Target, a bacterial DUF1330 domain-containing protein: MNVENQVQPDPEQIALFVKTEGPVCMVNLLKFKERAEYADGRTTDLTGYEAYSLYATQMRKLVEASGGTFHFTAACVGMLLGKVDEEWDWVGIVEYPSTRAMLEIASSEAFQSIEVHRVAGLKGQLNITTQQSDL

Starting nanobody binder, numbered sequentially along the chain: QVQLVESGGGLVQPGGSLRLSCAASRSLSSFYEIGWYRQAPGKERESVASHTIMGRTDYADSVKGRFTISRDNAKNTVYLQMNSLKPEDTAVYYCTTWDISERERSWGQGTQVTVSS

Co-folded model of the target and the binder:
Amino acid sequence: MNVENQVQPDPEQIALFVKTEGPVCMVNLLKFKERAEYADGRTTDLTGYEAYSLYATQMRKLVEASGGTFHFTAACVGMLLGKVDEEWDWVGIVEYPSTRAMLEIASSEAFQSIEVHRVAGLKGQLNITTQQSDL
Amino acid sequence: QVQLVESGGGLVQPGGSLRLSCAASRSLSSFYEIGWYRQAPGKERESVASHTIMGRTDYADSVKGRFTISRDNAKNTVYLQMNSLKPEDTAVYYCTTWDISERERSWGQGTQVTVSS
């Protein structure tokens, strides 16, 4: 099994994503850069985590305003079982009322103003679409 | 089909500025990618600036720090602000989008930018 972290979805991934109906819980497995790297070339002493945190703080507000919820956020502290070439640093579980609600946020001017921090801090991630189960 | 209508091209002196506009017939939230390409005479069409949803904004190395892509979602309009223009920037500039639902790319008709004394 190969695992490839990405920074953005492929066109096919997002086209399939929008077909999912109902609320979704997005499981984010995040890997940060050691040092933040901004696209505009600005000088910074921020770590990747610190830059990503600038994004995440504001993103929480956007998600909550849309009717979504941050269910769980935590640092990854080790692998009890399983092997990967590159371990993730952080996990976040974020619920959106629909995939369309998530896309409306992602295309908004408010999101665009903070996504520069996400890209600056993020080395790569998995973003897994899930739907809550009764188990 | 998405229709894209570009405007704002023209003749400008070296060191000058232009702002290109691209009006889309559909909400910008419909697009996986919005971007600008250019084609100079005798050359292949090349990416100038692009923004992918949940992704990074990318610029060609030759325009970094001088060009800025932006948008006005209320007007369904994409912009390219071009500063410190050089003769090498002379080209036809094309707006492009990739529609999520239809899974297809659309192109504007192009607008000429000429940087000359």

All structures and binding outcomes described here were predicted by computation, and none was measured.

## Mutant 1

The first mutant carried phenylalanine in place of Tyr32, a CDR1 residue that hydrogen-bonded to the backbone of target Pro9 and lay against Pro9, Asp10, Pro11 and Ile14. Predicted binding persisted essentially unchanged, and the starting sequence remained the working design. Phe32 lost the Pro9 contacts but kept the other three, suggesting that the ring mattered more than its hydroxyl.

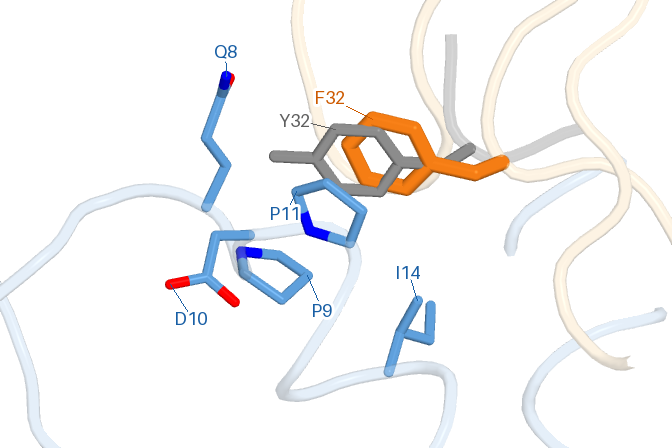
Phenylalanine in place of Tyr32 beside target Gln8 to Pro11 and Ile14, with the old side chain gray, the new one orange and target residues blue. Dashes in these pictures mark polar contacts in a single prediction; only those that persist from model to model count as bonds in the text.

## Mutant 2

The binder was altered by histidine in place of the same Tyr32, which covered target Pro9 to Pro11 and Ile14. Its modelled grip was greatly loosened, and tyrosine was retained. No reliable binding arrangement emerged. A smaller, more polar ring may have been a poor cover for this largely nonpolar patch.

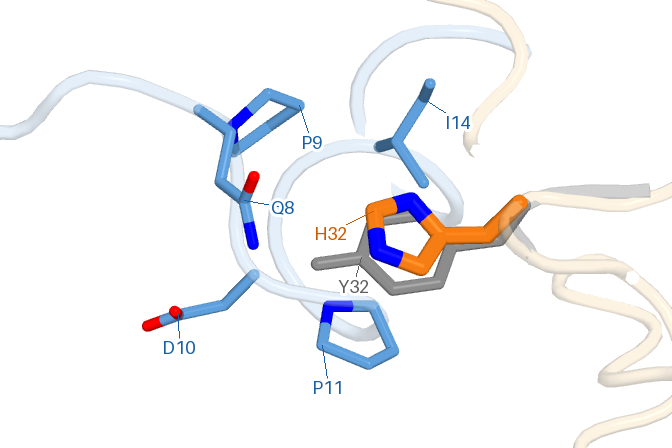
Histidine in place of Tyr32, overlaid on the earlier design's pose, with target Gln8 to Pro11 and Ile14.

## Mutant 3

Serine was introduced in place of Gly55, a CDR2 residue that only grazed target Gln8, Glu115 and Val119. The predicted complex was far tighter, and this mutant became the working design. Ser55 rested against Gln8 and hydrogen-bonded to it, while the backbones of Ser55 and binder Arg56 both bonded to Glu115. Binder Asp72 also no longer sat close to the like-charged target Glu109. The small polar side chain probably helped anchor the loop between Gln8 and Glu115.

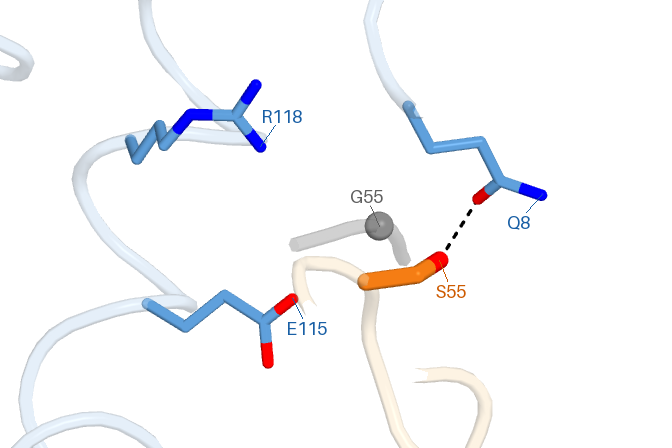
Serine in place of Gly55, with target Gln8, Glu115 and Arg118.

## Mutant 4

This mutant combined lysine in place of Tyr32 with leucine in place of Ile100. The tyrosine lay along target Pro9 to Pro11 and Ile14, and the isoleucine, in CDR3, met target Ile14 and Val18. The variant was expected to bind far less tightly than the working design and was set aside. It could not be placed on the target with confidence. Exchanging a ring for a flexible, charged chain was a plausible cause, but the two effects were not separated.

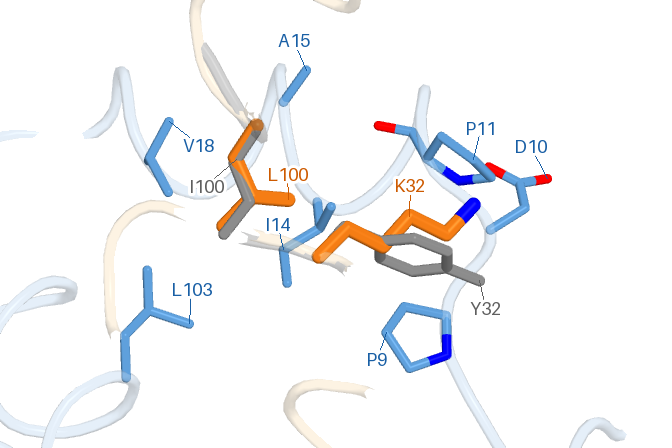
Lysine in place of Tyr32 and leucine in place of Ile100, overlaid on the earlier pose, with target Pro9 to Pro11, Ile14, Ala15, Val18 and Leu103.

## Mutant 5

Arginine was tested in place of Ser27, a CDR1 residue in marginal contact with target Glu104. Predicted binding deteriorated sharply, and serine was kept. Arg27 formed a salt bridge with Glu104, but the backbone bond from binder Ser55 to target Glu115 disappeared. The new charge pair may have come at the expense of CDR2 seating, although the contacts did not fully explain so large a loss.

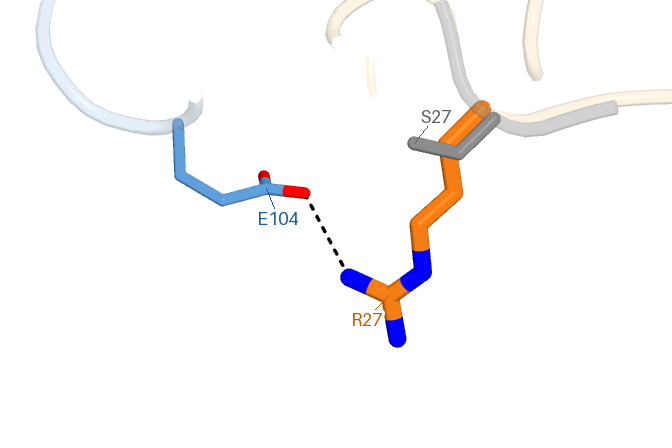
Arginine in place of Ser27, with target Glu104.

## Mutant 6

The binder received valine in place of Ile100, which sat against target Ile14 and Val18. Its computed hold was loosened, and the substitution was dropped. Val100 reached the same two residues, and binder Met54 gained contact with target Met102, but binder Arg103 came near the similarly charged target Lys19. With one carbon fewer, valine probably filled the hydrophobic site less completely.

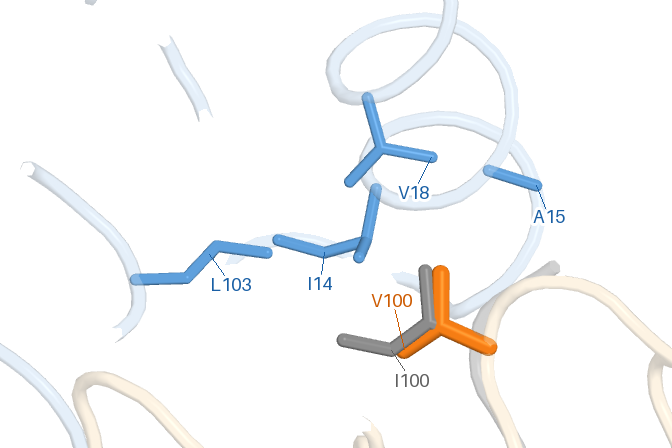
Valine in place of Ile100, with target Ile14, Ala15, Val18 and Leu103.

## Mutant 7

Glycine in place of Tyr32 removed the side chain that bonded to target Pro9 and covered Asp10, Pro11 and Ile14. The complex was predicted to be much looser, so the working design stood. The model gave no dependable pose, consistent with a need for a large aromatic surface here.

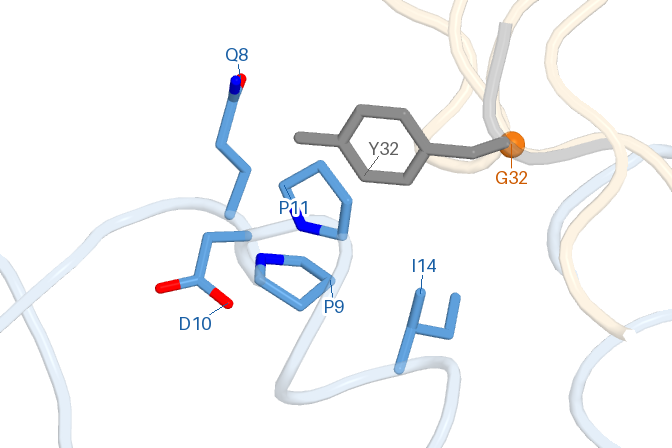
Glycine in place of Tyr32, overlaid on the earlier pose, with target Gln8 to Pro11 and Ile14.

## Mutant 8

Phenylalanine in place of Leu28 was paired with asparagine in place of Arg103. The CDR1 leucine had brushed target Ser107, and the CDR3 arginine had leaned on target Ala15. The variant was expected to bind about as well as the working design, which was retained. Both new residues reproduced the old contacts. Binder Arg71 gained a hydrogen bond to target Gln112, while binder Arg56 lost its backbone bond to Glu115, and these changes may have offset each other.

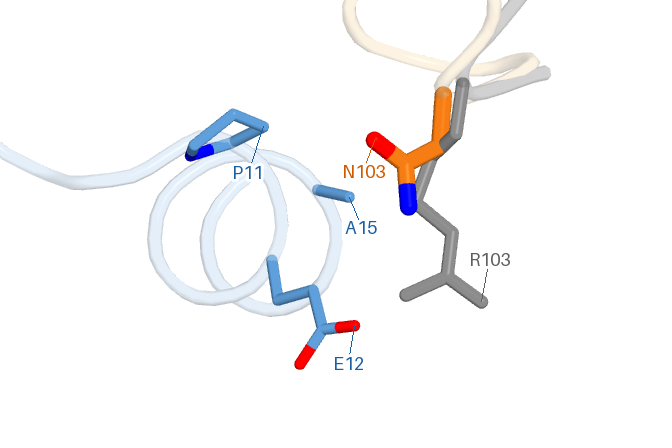
Asparagine in place of Arg103, with target Pro11, Glu12 and Ala15.

## Mutant 9

Arginine was introduced in place of Trp98, whose ring in CDR3 lay on target Pro11. Binding was predicted to deteriorate greatly, and tryptophan was kept. Arg98 found no stable partner. Binder Tyr32 also lost its contacts with target Pro9 and Asp10, and binder Met54 its backbone bond to target Arg118. Aromatic rings stack well on proline, and this one probably steadied the wider interface.

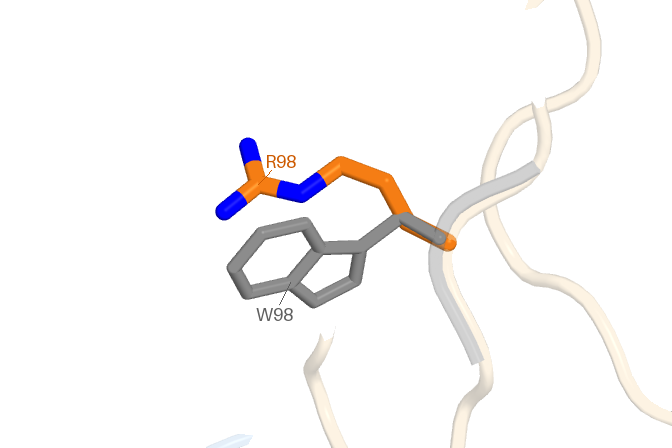
Arginine in place of Trp98, with the old binder overlaid on the new pose and no target residue near enough to draw.

## Mutant 10

The binder was altered by alanine in place of Arg103, which contacted target Ala15. Its predicted grip weakened, and the working design was unchanged. Ala103 made no lasting contact with the target. Because asparagine had preserved the Ala15 contact in mutant 8, reach seemed more important than positive charge.

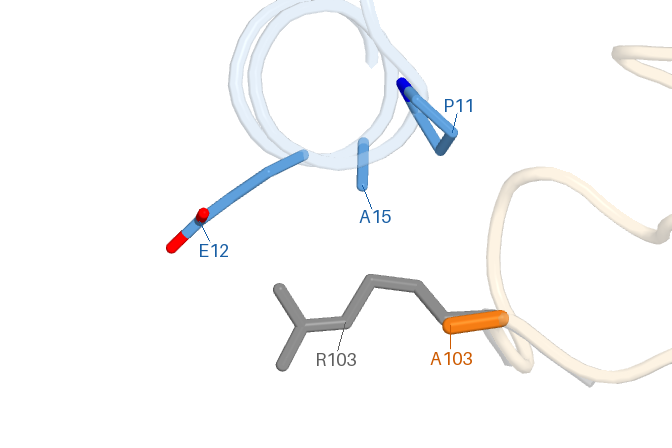
Alanine in place of Arg103, with target Pro11, Glu12 and Ala15.

## Mutant 11

Lysine was tested in place of Ser55, which hydrogen-bonded to target Gln8 and, through its backbone, to Glu115. The modelled complex was far looser, and lysine was not adopted. Lys55 still touched Gln8 and kept the backbone bond, and binder Ile53 gained contact with target Ile14. However, the hydrogen bond to Gln8 was lost, and no salt bridge to Glu115 formed. A long, charged side chain probably fitted this site poorly.

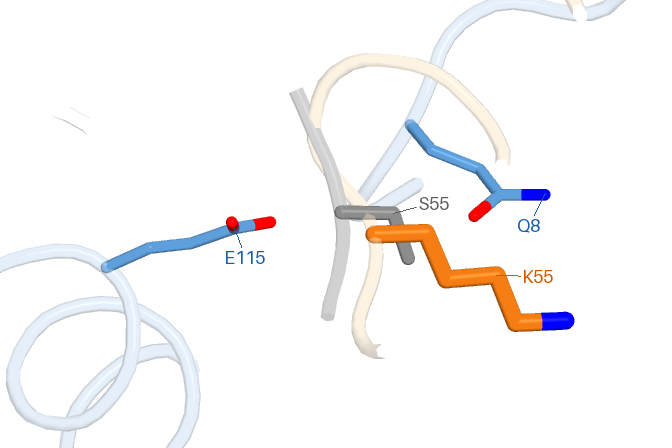
Lysine in place of Ser55, with target Gln8 and Glu115.

## Mutant 12

This mutant had proline in place of Ser27, which skimmed target Glu104, and threonine in place of Arg103, which met target Ala15. It was expected to bind much less tightly than the working design and was discarded. Its position on the target was uncertain. Proline could have distorted CDR1, or threonine could have fallen short of Ala15, but neither was tested alone.

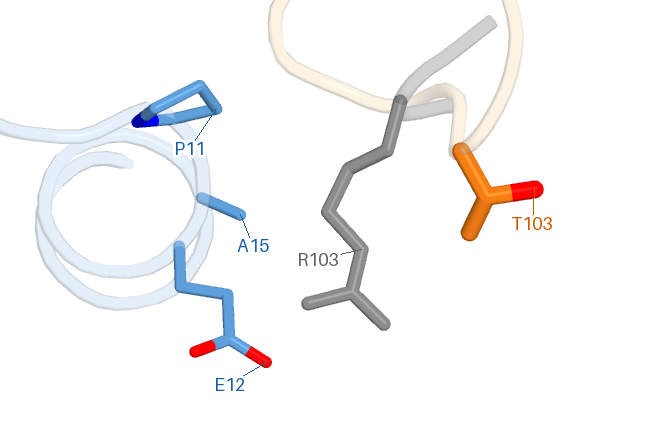
Threonine in place of Arg103, with target Pro11, Glu12 and Ala15.

## Mutant 13

Two CDR2 substitutions were combined: isoleucine in place of Thr52 and glycine in place of Arg56. The threonine had lightly touched target Gln8, while the arginine lay against target Ala39 and bonded to Glu115 through its backbone. Predicted binding improved, and both substitutions entered the working design. Ile52 grazed Gln8 and Glu115, and Gly56 kept the backbone bond. Binder Met54 added its own backbone bond to Glu115 and packed against target Arg118, while framework Arg71 settled against target Gln112. The loop may have seated more closely, though neither substitution could be credited individually.

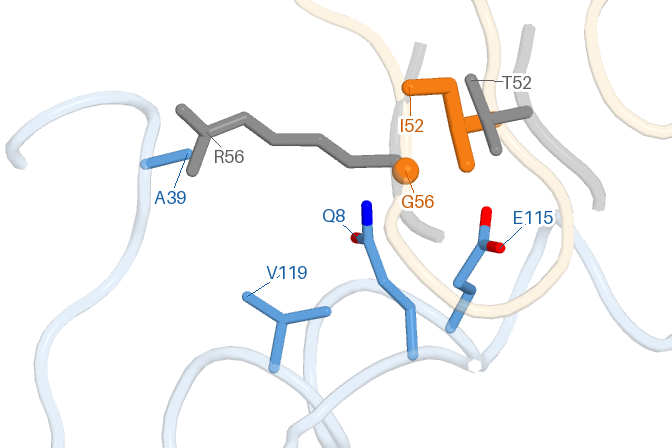
Glycine in place of Arg56 and isoleucine in place of Thr52, with target Gln8, Ala39, Glu115 and Val119.

## Mutant 14

The binder received glycine in place of Leu28, which just reached target Ser107, and asparagine in place of Gly56, whose backbone bonded to target Glu115. Its computed hold was greatly loosened, and neither substitution was kept. Gly28 made no steady contact, and Asn56 lay against target Ala39 and Val119 without the Glu115 bond. Binder Arg71 and Arg103 also lost their packing against target Gln112 and Ala15, respectively. Either a displaced CDR2 or a more flexible CDR1 could have been responsible.

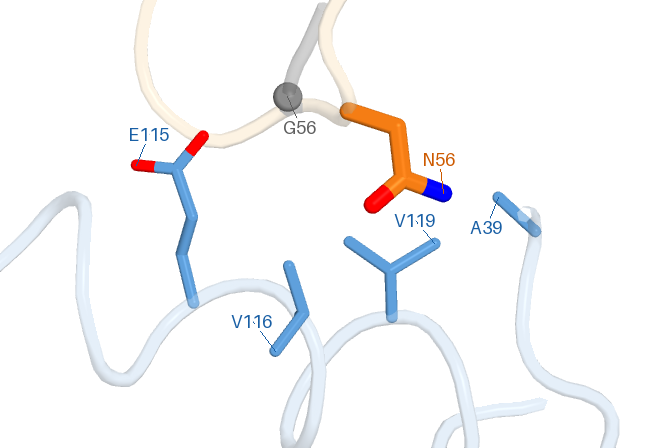
Asparagine in place of Gly56, with target Ala39, Glu115, Val116 and Val119.

## Mutant 15

Aspartate in place of Tyr32 was combined with threonine in place of Ile53. The tyrosine had covered target Pro9 to Pro11 and Ile14, and the CDR2 isoleucine had contacted target Ile14 and Ala106. The complex was predicted to be far looser, and the working design stood. No convincing pose was obtained. Both substitutions made nonpolar contacts more polar, and aspartate would also have approached the negative target Asp10, but their separate contributions were unknown.

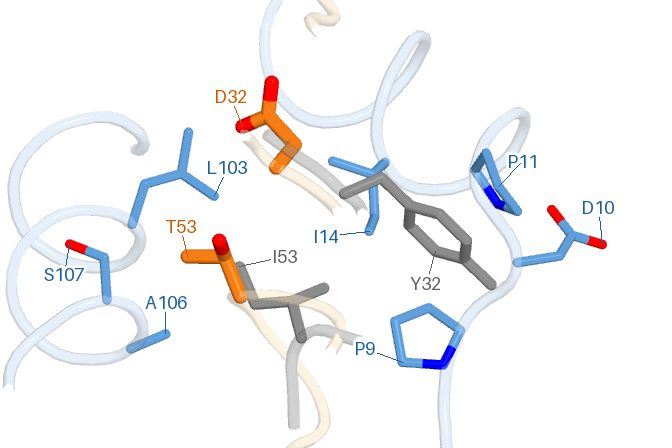
Aspartate in place of Tyr32 and threonine in place of Ile53, overlaid on the earlier pose, with target Pro9 to Pro11, Ile14, Leu103, Ala106 and Ser107.

## Mutant 16

Glutamate was introduced in place of Ile100, which by then packed against target Ile14, Val18 and Leu103. The variant was expected to bind far less tightly and was not carried forward. It lacked a reliable binding arrangement, probably because burying a carboxylate among three hydrophobic side chains is costly.

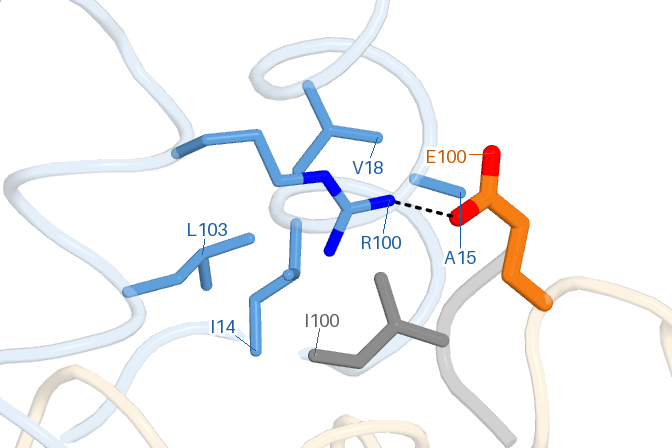
Glutamate in place of binder Ile100, overlaid on the earlier pose, with target Ile14, Ala15, Val18, Arg100 and Leu103.

## Mutant 17

Glycine in place of Ser55 restored the starting residue, removing a serine that bonded to target Gln8 and Glu115. Predicted binding improved, and this mutant became the working design. Gly55 made only glancing contacts with target Val7, Gln8, Glu115, Arg118 and Val119. Binder Ile52 now packed against Gln8, and binder Met54 traded its Glu115 bond and Arg118 packing for contacts with target Met102 and Ala106. Serine had helped alongside Thr52 and Arg56, so the preference evidently depended on neighbouring residues. Beside Ile52 and Gly56, glycine may have let the hydrophobic side chains settle better.

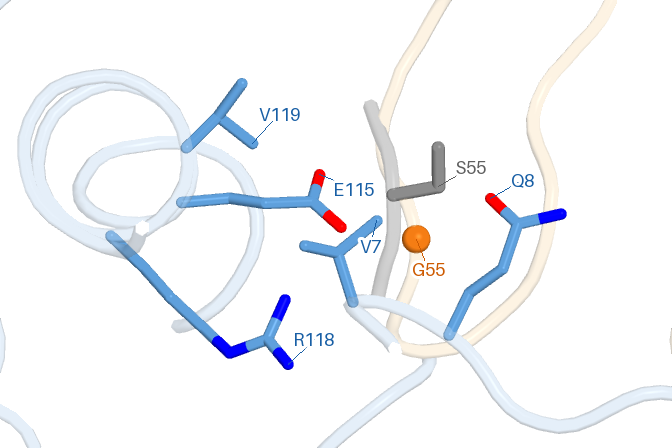
Glycine in place of Ser55, with target Val7, Gln8, Glu115, Arg118 and Val119.

## Final design and target preferences

Mutant 17 was the best design overall, with a confidently modelled interface and far stronger predicted binding than the starting binder. It differed from the start only by isoleucine in place of Thr52 and glycine in place of Arg56.

Final sequence: QVQLVESGGGLVQPGGSLRLSCAASRSLSSFYEIGWYRQAPGKERESVASHIIMGGTDYADSVKGRFTISRDNAKNTVYLQMNSLKPEDTAVYYCTTWDISERERSWGQGTQVTVSS

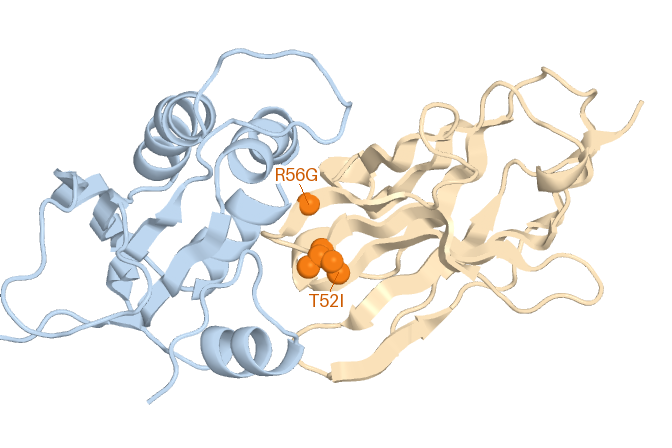
The final complex, with the target pale blue, the binder pale orange and side chains that differ from the start as orange spheres.

The predictions favored nonpolar coverage of the target surface from Pro9 to Val18. This called for tyrosine or phenylalanine at binder position 32, tryptophan at 98 against target Pro11, and isoleucine at 100 against target Ile14, Val18 and Leu103. Binder position 103 appeared to need enough length to reach target Ala15.

In CDR2, the favored arrangement placed Ile52 against target Gln8, and Ile53 and Met54 against the region of target Met102 and Ala106. Position 55 suited a small residue, glycine or serine according to context, and the backbone at 56 bonded to target Glu115. Binder Ser29, His51, Arg71 and Asn73, none of which was varied, supplied hydrogen bonds to target Glu104, Glu115, Gln112 and Ser107, respectively.

The predictions disfavored small or polar replacements at binder position 32, charge at 98 or 100, shortening at 100, alanine at 103 and lysine at 55. They also disfavored arginine at 27, despite the salt bridge it formed.